# A nanobody against Legionella ribosomal protein uS19

The target was small ribosomal subunit protein uS19 from Legionella pneumophila.

Target sequence: MARSIRKGPFIDHHLISKVEAAIESKSKKPIKTWSRRSTIVPEMIDLTIAVHNGKDHVPVFITDNMVGHKLGEFAMTRTFKGHSGDRKAKGK

Starting nanobody, numbered sequentially: QLQLVESGGGLVQAGGSMRLSCAASRNVRINQWGWHRQAPGKQRELVAKIINGRIGYADSVKGRFTISRDNTKNTVYLQMNSLKVEDTAVYYCAALSFDDFELYWGQGTQVTVSS

Predicted starting complex, target first:
């Protein structure tokens, strides 16, 4: 694991630690991170990673088609739907 | 709990078309929609996804399948054209709620493509 990650694409160390912990504990709880520049790797498939976009954590369910992309690609501020949801949902 | 209600599956001949629908039971913020499928003896696989306006497809369905959404109805669709026997599977919709970060799944609908 560590040797492969060291030679592979960039992943922030604290994100690697959270992913490894989730796999070992078999937890499906969302992993919060600020690391928009980290690359999605196969070990993250089927995890939910909530990626900060400067304002909120945006949840992303990782699928195999996302491997090789950066987390930030899926947590853009201009696509944040908070205001649209409020117009369509009661109290939001 | 958010519930997803799928419809539109059934039997179709190869080369035909079919449209699946999936509606959320409440008007909540959905951050990510997906269609997945599971063929007999295989693992469930992604077919198509929408996340934050980005659309993605599995290579096996590109050019034949189109995912779309209707935000006013909290509904996602899968238009399947030029169907092949290998598209035979149970199709599941998935929705990731922005509000609770939970991934919700539909019950699945069978699509059978005969040659």
């Amino acid at each position: 694991m560590a040797r492969s990650i060291r030679k592979g694409p960039f992943i922030d160390h604290h994100l690697i630690s959270k992913v490894e912990a989730a796999i070992e504990s078999k937890s499906k709880k969302p992993i919060k991170t600020w690391s928009r520049r980290s690359t999605i790797v196969p070990e993250m498939i089927d995890l939910t990673i909530a990626v900060h976009n400067g304002k909120d954590h945006v949840p992303v369910f990782i699928t195999d088609n996302m491997v090789g992309h950066k987390l930030g690609e899926f947590a853009m501020t201009r696509t944040f739907k908070g205001h649209s949801g409020d117009r369509k949902a009661k109290g939001k | 709990q958010l519930q997803l209600v799928e419809s539109g599956g059934g039997l179709v001949q190869a080369g035909g078309s079919m449209r699946l629908s999936c509606a959320a039971s409440r008007n909540v913020r959905i951050n990510q929609w997906g269609w997945h499928r599971q063929a007999p003896g295989k693992q469930r696989e992604l077919v198509a996804k929408i996340i934050n306006g980005r659309i993605g497809y599995a290579d096996s369905v590109k050019g034949r399948f189109t995912i779309s959404r209707d935000n006013t109805k909290n509904t996602v669709y899968l238009q399947m054209n030029s169907l092949k026997v290998e598209d035979t599977a149970v199709y599941y919709c998935a929705a990731l709620s922005f509000d609770d970060f939970e991934l919700y799944w539909g019950q699945g609908t069978q699509v059978t493509v005969s040659s």

All structures and binding effects described here were computed, not measured.

## The binder's loops around target Pro59

Trial 1, G56T/F98R, was predicted to be neutral against the starting design, which remained the baseline. In the binder's CDR3 loop, Phe98 had rested on target Val58 and Pro59. Arg98 kept the valine contact and traded the proline for a salt bridge to target Asp56, while the pose shifted. In CDR2, Thr56 only grazed target Asn65, where glycine had made no steady contact.

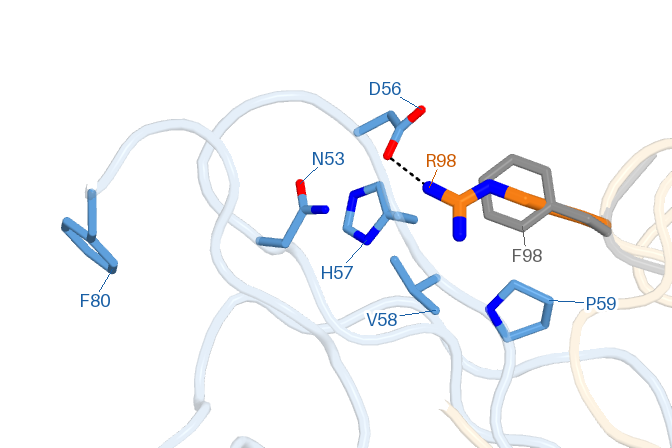
The F98R swap, with the old side chain gray, the new one orange and target residues, including Asp56, Val58 and Pro59, blue. Throughout, dashed lines are the polar contacts of just the one model drawn; the text counts only contacts that most of the models share.

In trial 2, N31V/L96I/D99Y came out far behind in the prediction. Asn31 in CDR1 had hydrogen-bonded to the backbone of target Pro59, which a valine side chain cannot do. Binder Leu96 had lain against target Thr48 and the strand from Pro59 to Phe61, whereas Asp99 had no regular partner. The variant could not be placed reliably, and no single swap could be blamed.

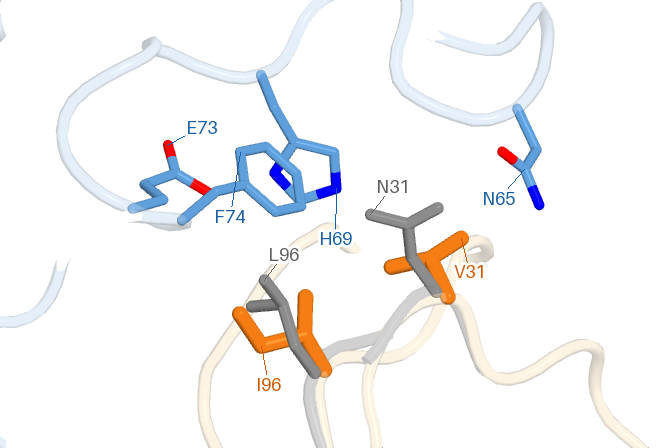
L96I and N31V, with the old binder laid onto the new pose, near target Asn65, His69, Glu73 and Phe74.

Trial 3, S97D/F101L/E102Q, was predicted to be beneficial and became the baseline. Binder Phe101 had reached target Pro30, Ala50, His57 and Pro59; the smaller leucine kept just the prolines. Asp97 brushed target Pro59 as serine had, and Gln102 gained a faint contact with target Pro30. An aliphatic side chain may have suited the proline rings, but the contacts did not explain the gain.

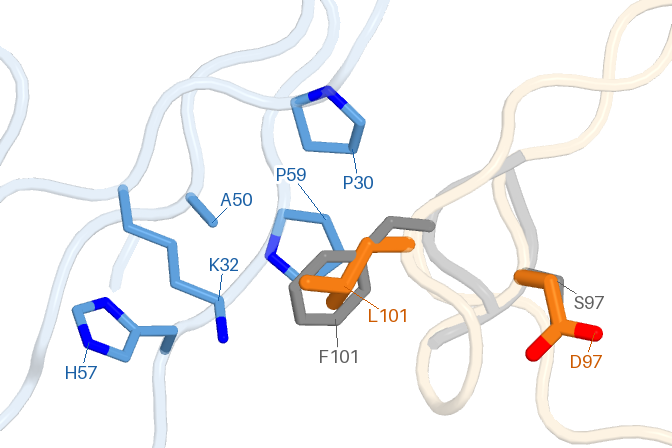
F101L and S97D with target Pro30, Ala50, His57 and Pro59.

## Target Phe80 and the surrounding contacts

With F98M alone, in trial 4, the modelled interaction became much weaker. In this baseline, binder Phe98 had lain against target Asp56, Val58, Pro59 and Phe80, and with methionine no dependable binding arrangement emerged. Methionine is also nonpolar, so hydrophobicity alone was apparently not enough to replace the rigid ring.

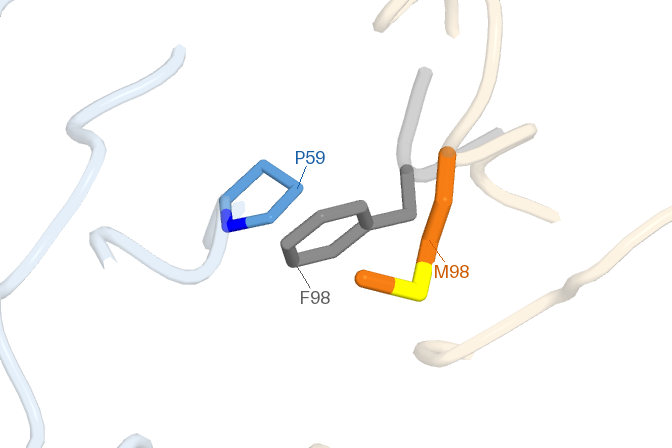
F98M beside target Pro59, with the old binder laid onto the new pose.

Trial 5 made the CDR1 swap R29T, which was predicted to be very harmful. Arg29 had leaned on target Phe80 and His83, and without it the binder's placement became uncertain. Arginine's long chain and flat guanidinium group can lie along aromatic rings, and threonine was probably too short to do the same.

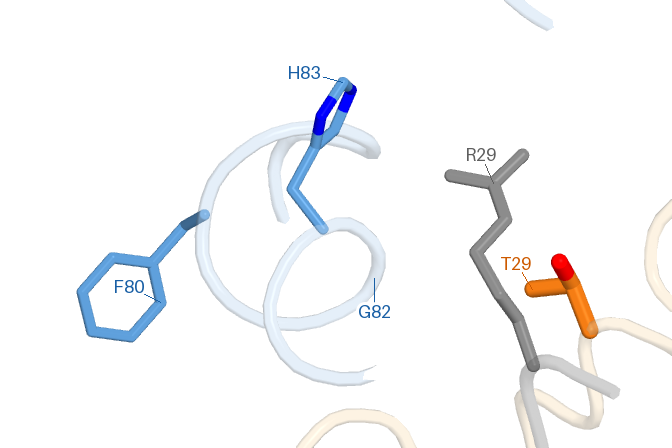
R29T with target Phe80, Gly82 and His83.

The I30Y/L101V/L103Y variant of trial 6 was far less likely to bind, by the model. Binder Ile30 had skimmed target Phe80, Leu101 had covered target Pro30 and Pro59, and Leu103 had met target Phe61. Valine may have fallen short of the prolines, or either tyrosine may have been too bulky, but the new pose was too doubtful to tell.

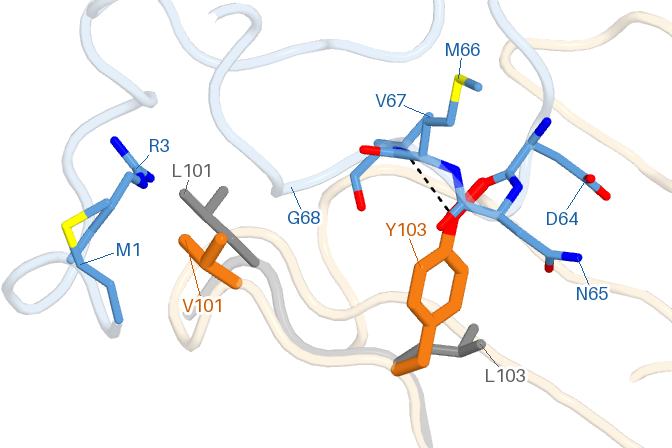
L101V and L103Y, with the old binder laid onto the new pose, near target Asp64, Asn65, Met66 and Val67.

Trial 7, N52M/F98V, was predicted to be strongly deleterious and yielded no trustworthy pose. Asn52 in CDR2 had hydrogen-bonded to the backbone of target Phe74 and touched target Met76. Methionine lacks the amide for that bond, and valine at 98 offered much less surface than phenylalanine. Either loss could have been responsible.

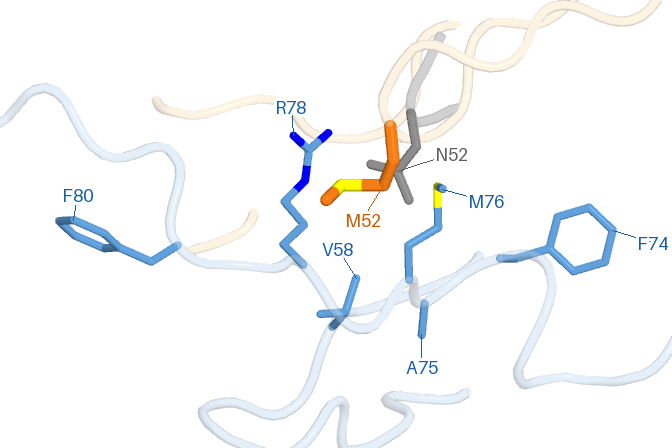
N52M with target Phe74, Ala75, Met76 and Arg78.

In trial 8, N27V/R29T/Q102L also fell far behind in the prediction, with no settled placement. The swaps removed the amide that bonded binder Asn27 to target Asp86, the arginine beside target Phe80 and His83, and the glutamine near target Pro30. Since R29T had produced a large predicted loss alone, the trial said little about its companions.

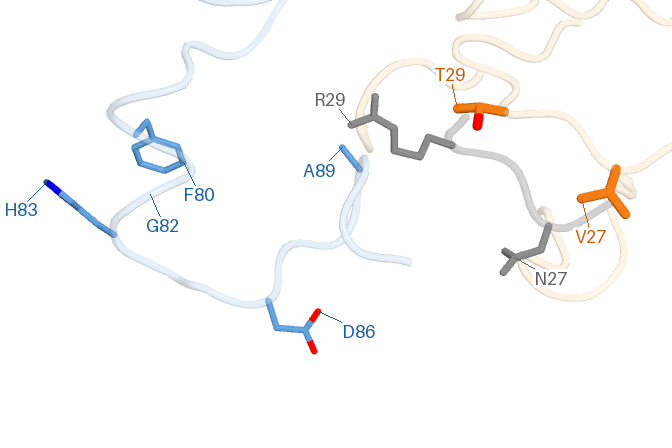
R29T and N27V with target Phe80, His83 and Asp86.

## CDR2 at target Phe74

Trial 9, I51L, was predicted to be slightly helpful and was carried forward. Binder Ile51 had touched target Val60, Met66 and Phe74, whereas leucine, which branches farther from the backbone, kept only Phe74. Elsewhere, binder Lys49 gained a hydrogen bond to target Thr63, and binder Arg54 lost its salt bridge to target Glu73. The small gain may have reflected a resettling of CDR2 more than the leucine's own packing.

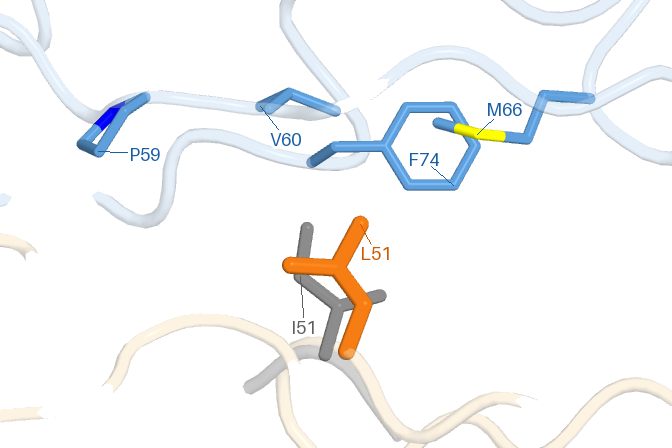
I51L with target Val60, Met66 and Phe74.

## CDR3 along target Asp56 to Phe61

Trial 10 applied F98M to the new baseline, and the modelled interaction again weakened greatly. Phe98 had spanned target Asp56, Val58 and Pro59, but methionine held only the proline. The pose moved, and new links from binder Arg44 to target Asp46 and from binder Arg54 to the backbone of target Glu73 evidently did not compensate.

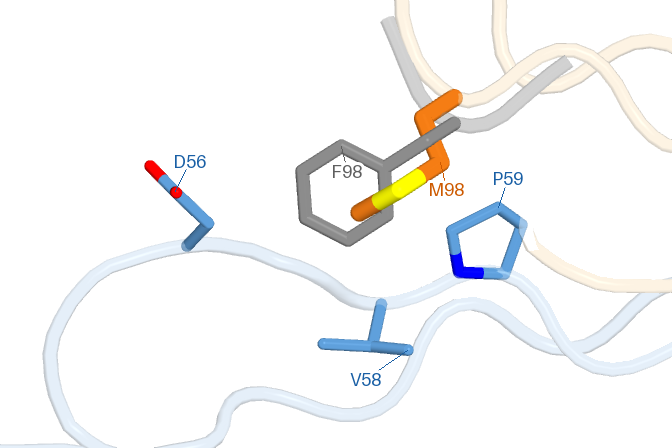
F98M with target Asp56, Val58 and Pro59.

In trial 11, L96V/F98R came out slightly ahead in the prediction and became the baseline. In a shifted pose, Arg98 formed a salt bridge with target Asp56, hydrogen-bonded to the backbone of target His57 and lay along target Val58, using both its charged tip and its nonpolar stem. The shorter Val96 retained target Pro59 but gave up Val60 and Phe61. F98R had been part of a neutral pair in trial 1, so its value may have depended on the surrounding residues.

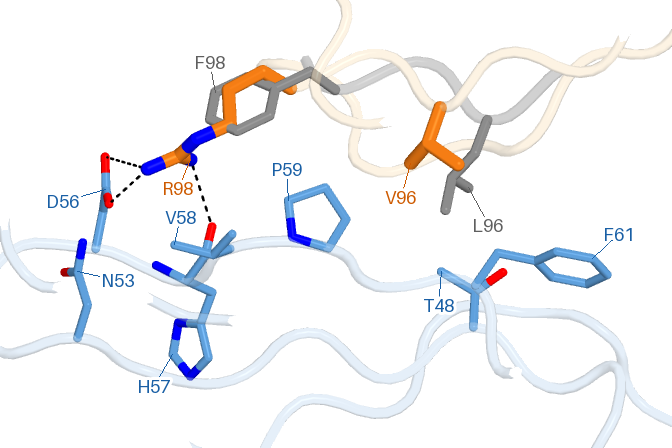
F98R and L96V with target Asp56, His57, Val58, Pro59 and Phe61.

Trial 12, R54E/G56T/R98M, was predicted to be harmless but no improvement, so the baseline stood. Met98 exchanged arginine's polar bonds for contact with target Pro59 and Phe80, and binder Asn31 lost its hold on that proline. In CDR2, two previously little-used positions became engaged: Glu54 paired with target Arg87, and Thr56 met target Asn65 and bonded to the backbone of target Lys92. These additions may have offset a methionine that had fared poorly in place of phenylalanine.

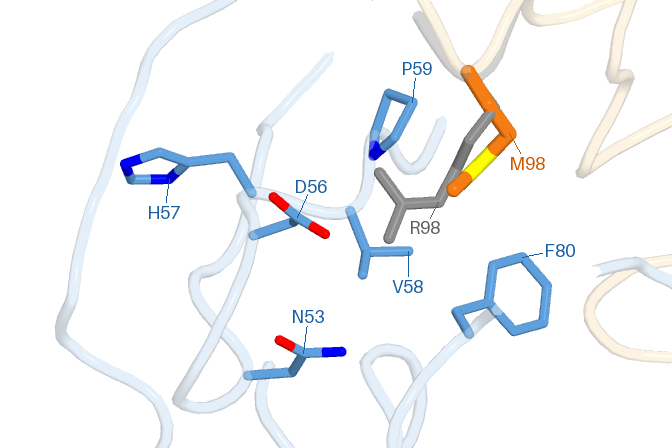
R98M with target Asp56, His57, Pro59 and Phe80.

R98F/L101F, in trial 13, made the design less likely to bind, by the model. The restored Phe98 touched target Asp56, Val58, Pro59 and Phe80, and Phe101 spread beyond the prolines to target Lys32, Ala50 and His57. The wider packing perhaps failed to repay the loss of arginine's salt bridge and hydrogen bond, although the two swaps were not separated.

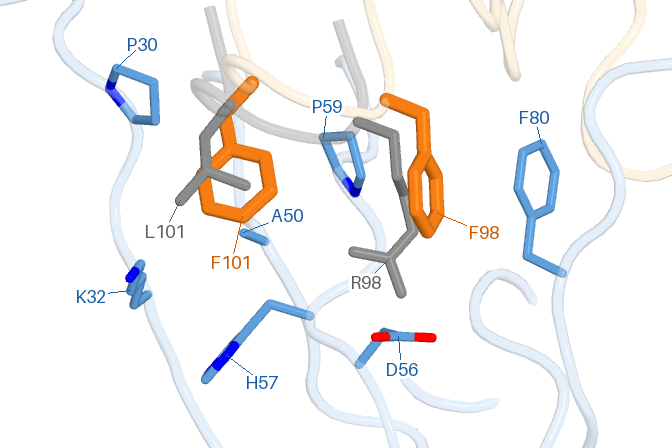
L101F and R98F with target Pro30, Lys32, Asp56, Pro59 and Phe80.

Trial 14, L51I/I55T/V96L, was predicted to be neutral and was not kept. Binder Ile51 added target Val60 to the Phe74 contact, and Leu96 regained target Val60 and Phe61. Position 55 made no lasting contact as either residue. Once more, extra nonpolar contact brought no predicted advantage.

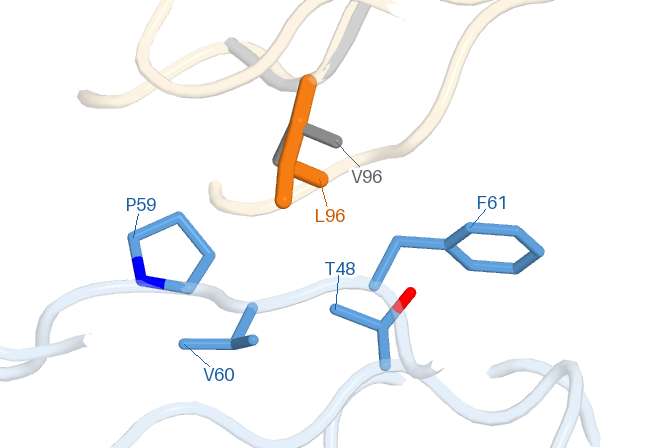
V96L with target Thr48, Pro59, Val60 and Phe61.

## The interface as a whole

The best design was that of trial 11, carrying I51L/L96V/S97D/F98R/F101L/E102Q. It came out far ahead of the start in the prediction, and its interface was modelled with moderate confidence.

Final sequence: QLQLVESGGGLVQAGGSMRLSCAASRNVRINQWGWHRQAPGKQRELVAKILNGRIGYADSVKGRFTISRDNTKNTVYLQMNSLKVEDTAVYYCAAVDRDDLQLYWGQGTQVTVSS

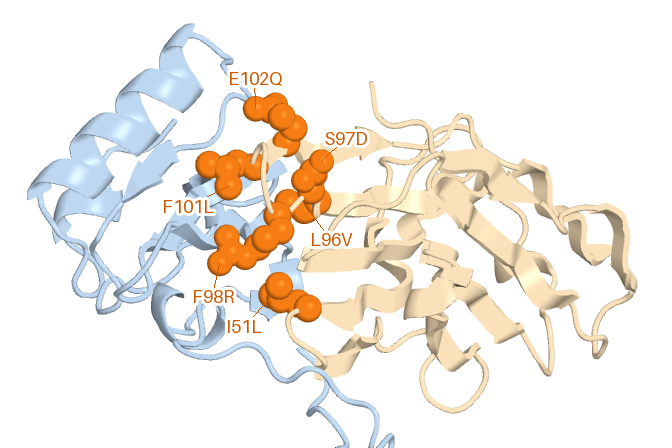
The final complex, with the target pale blue, the binder pale orange and side chains that differ from the start as orange spheres.

The predictions favored a binder that followed the target strand from His57 to Phe61. The amides of binder Asn31 and Gln32 bonded to its backbone, while nonpolar side chains covered it: Val96 on target Pro59, Leu101 on target Pro30 and Pro59, and Leu103 and Trp105 on target Phe61. In CDR2, Leu51 and Asn52 engaged target Phe74, and Lys49 bonded to target Thr63 and Asn65.

At binder position 98, the predictions favored an arginine reaching target Asp56, with phenylalanine serving in earlier baselines. Branched aliphatic residues suited 51, 96 and 101, with some latitude at the first two. They also favored keeping Arg29, although it was not among the final design's contacts. The clearest swaps to avoid were R29T and F98M on its own. Combinations that removed Asn31 or Asn52, or that paired Val101 with tyrosines at 30 and 103, were also strongly disfavored, though their individual swaps were never isolated.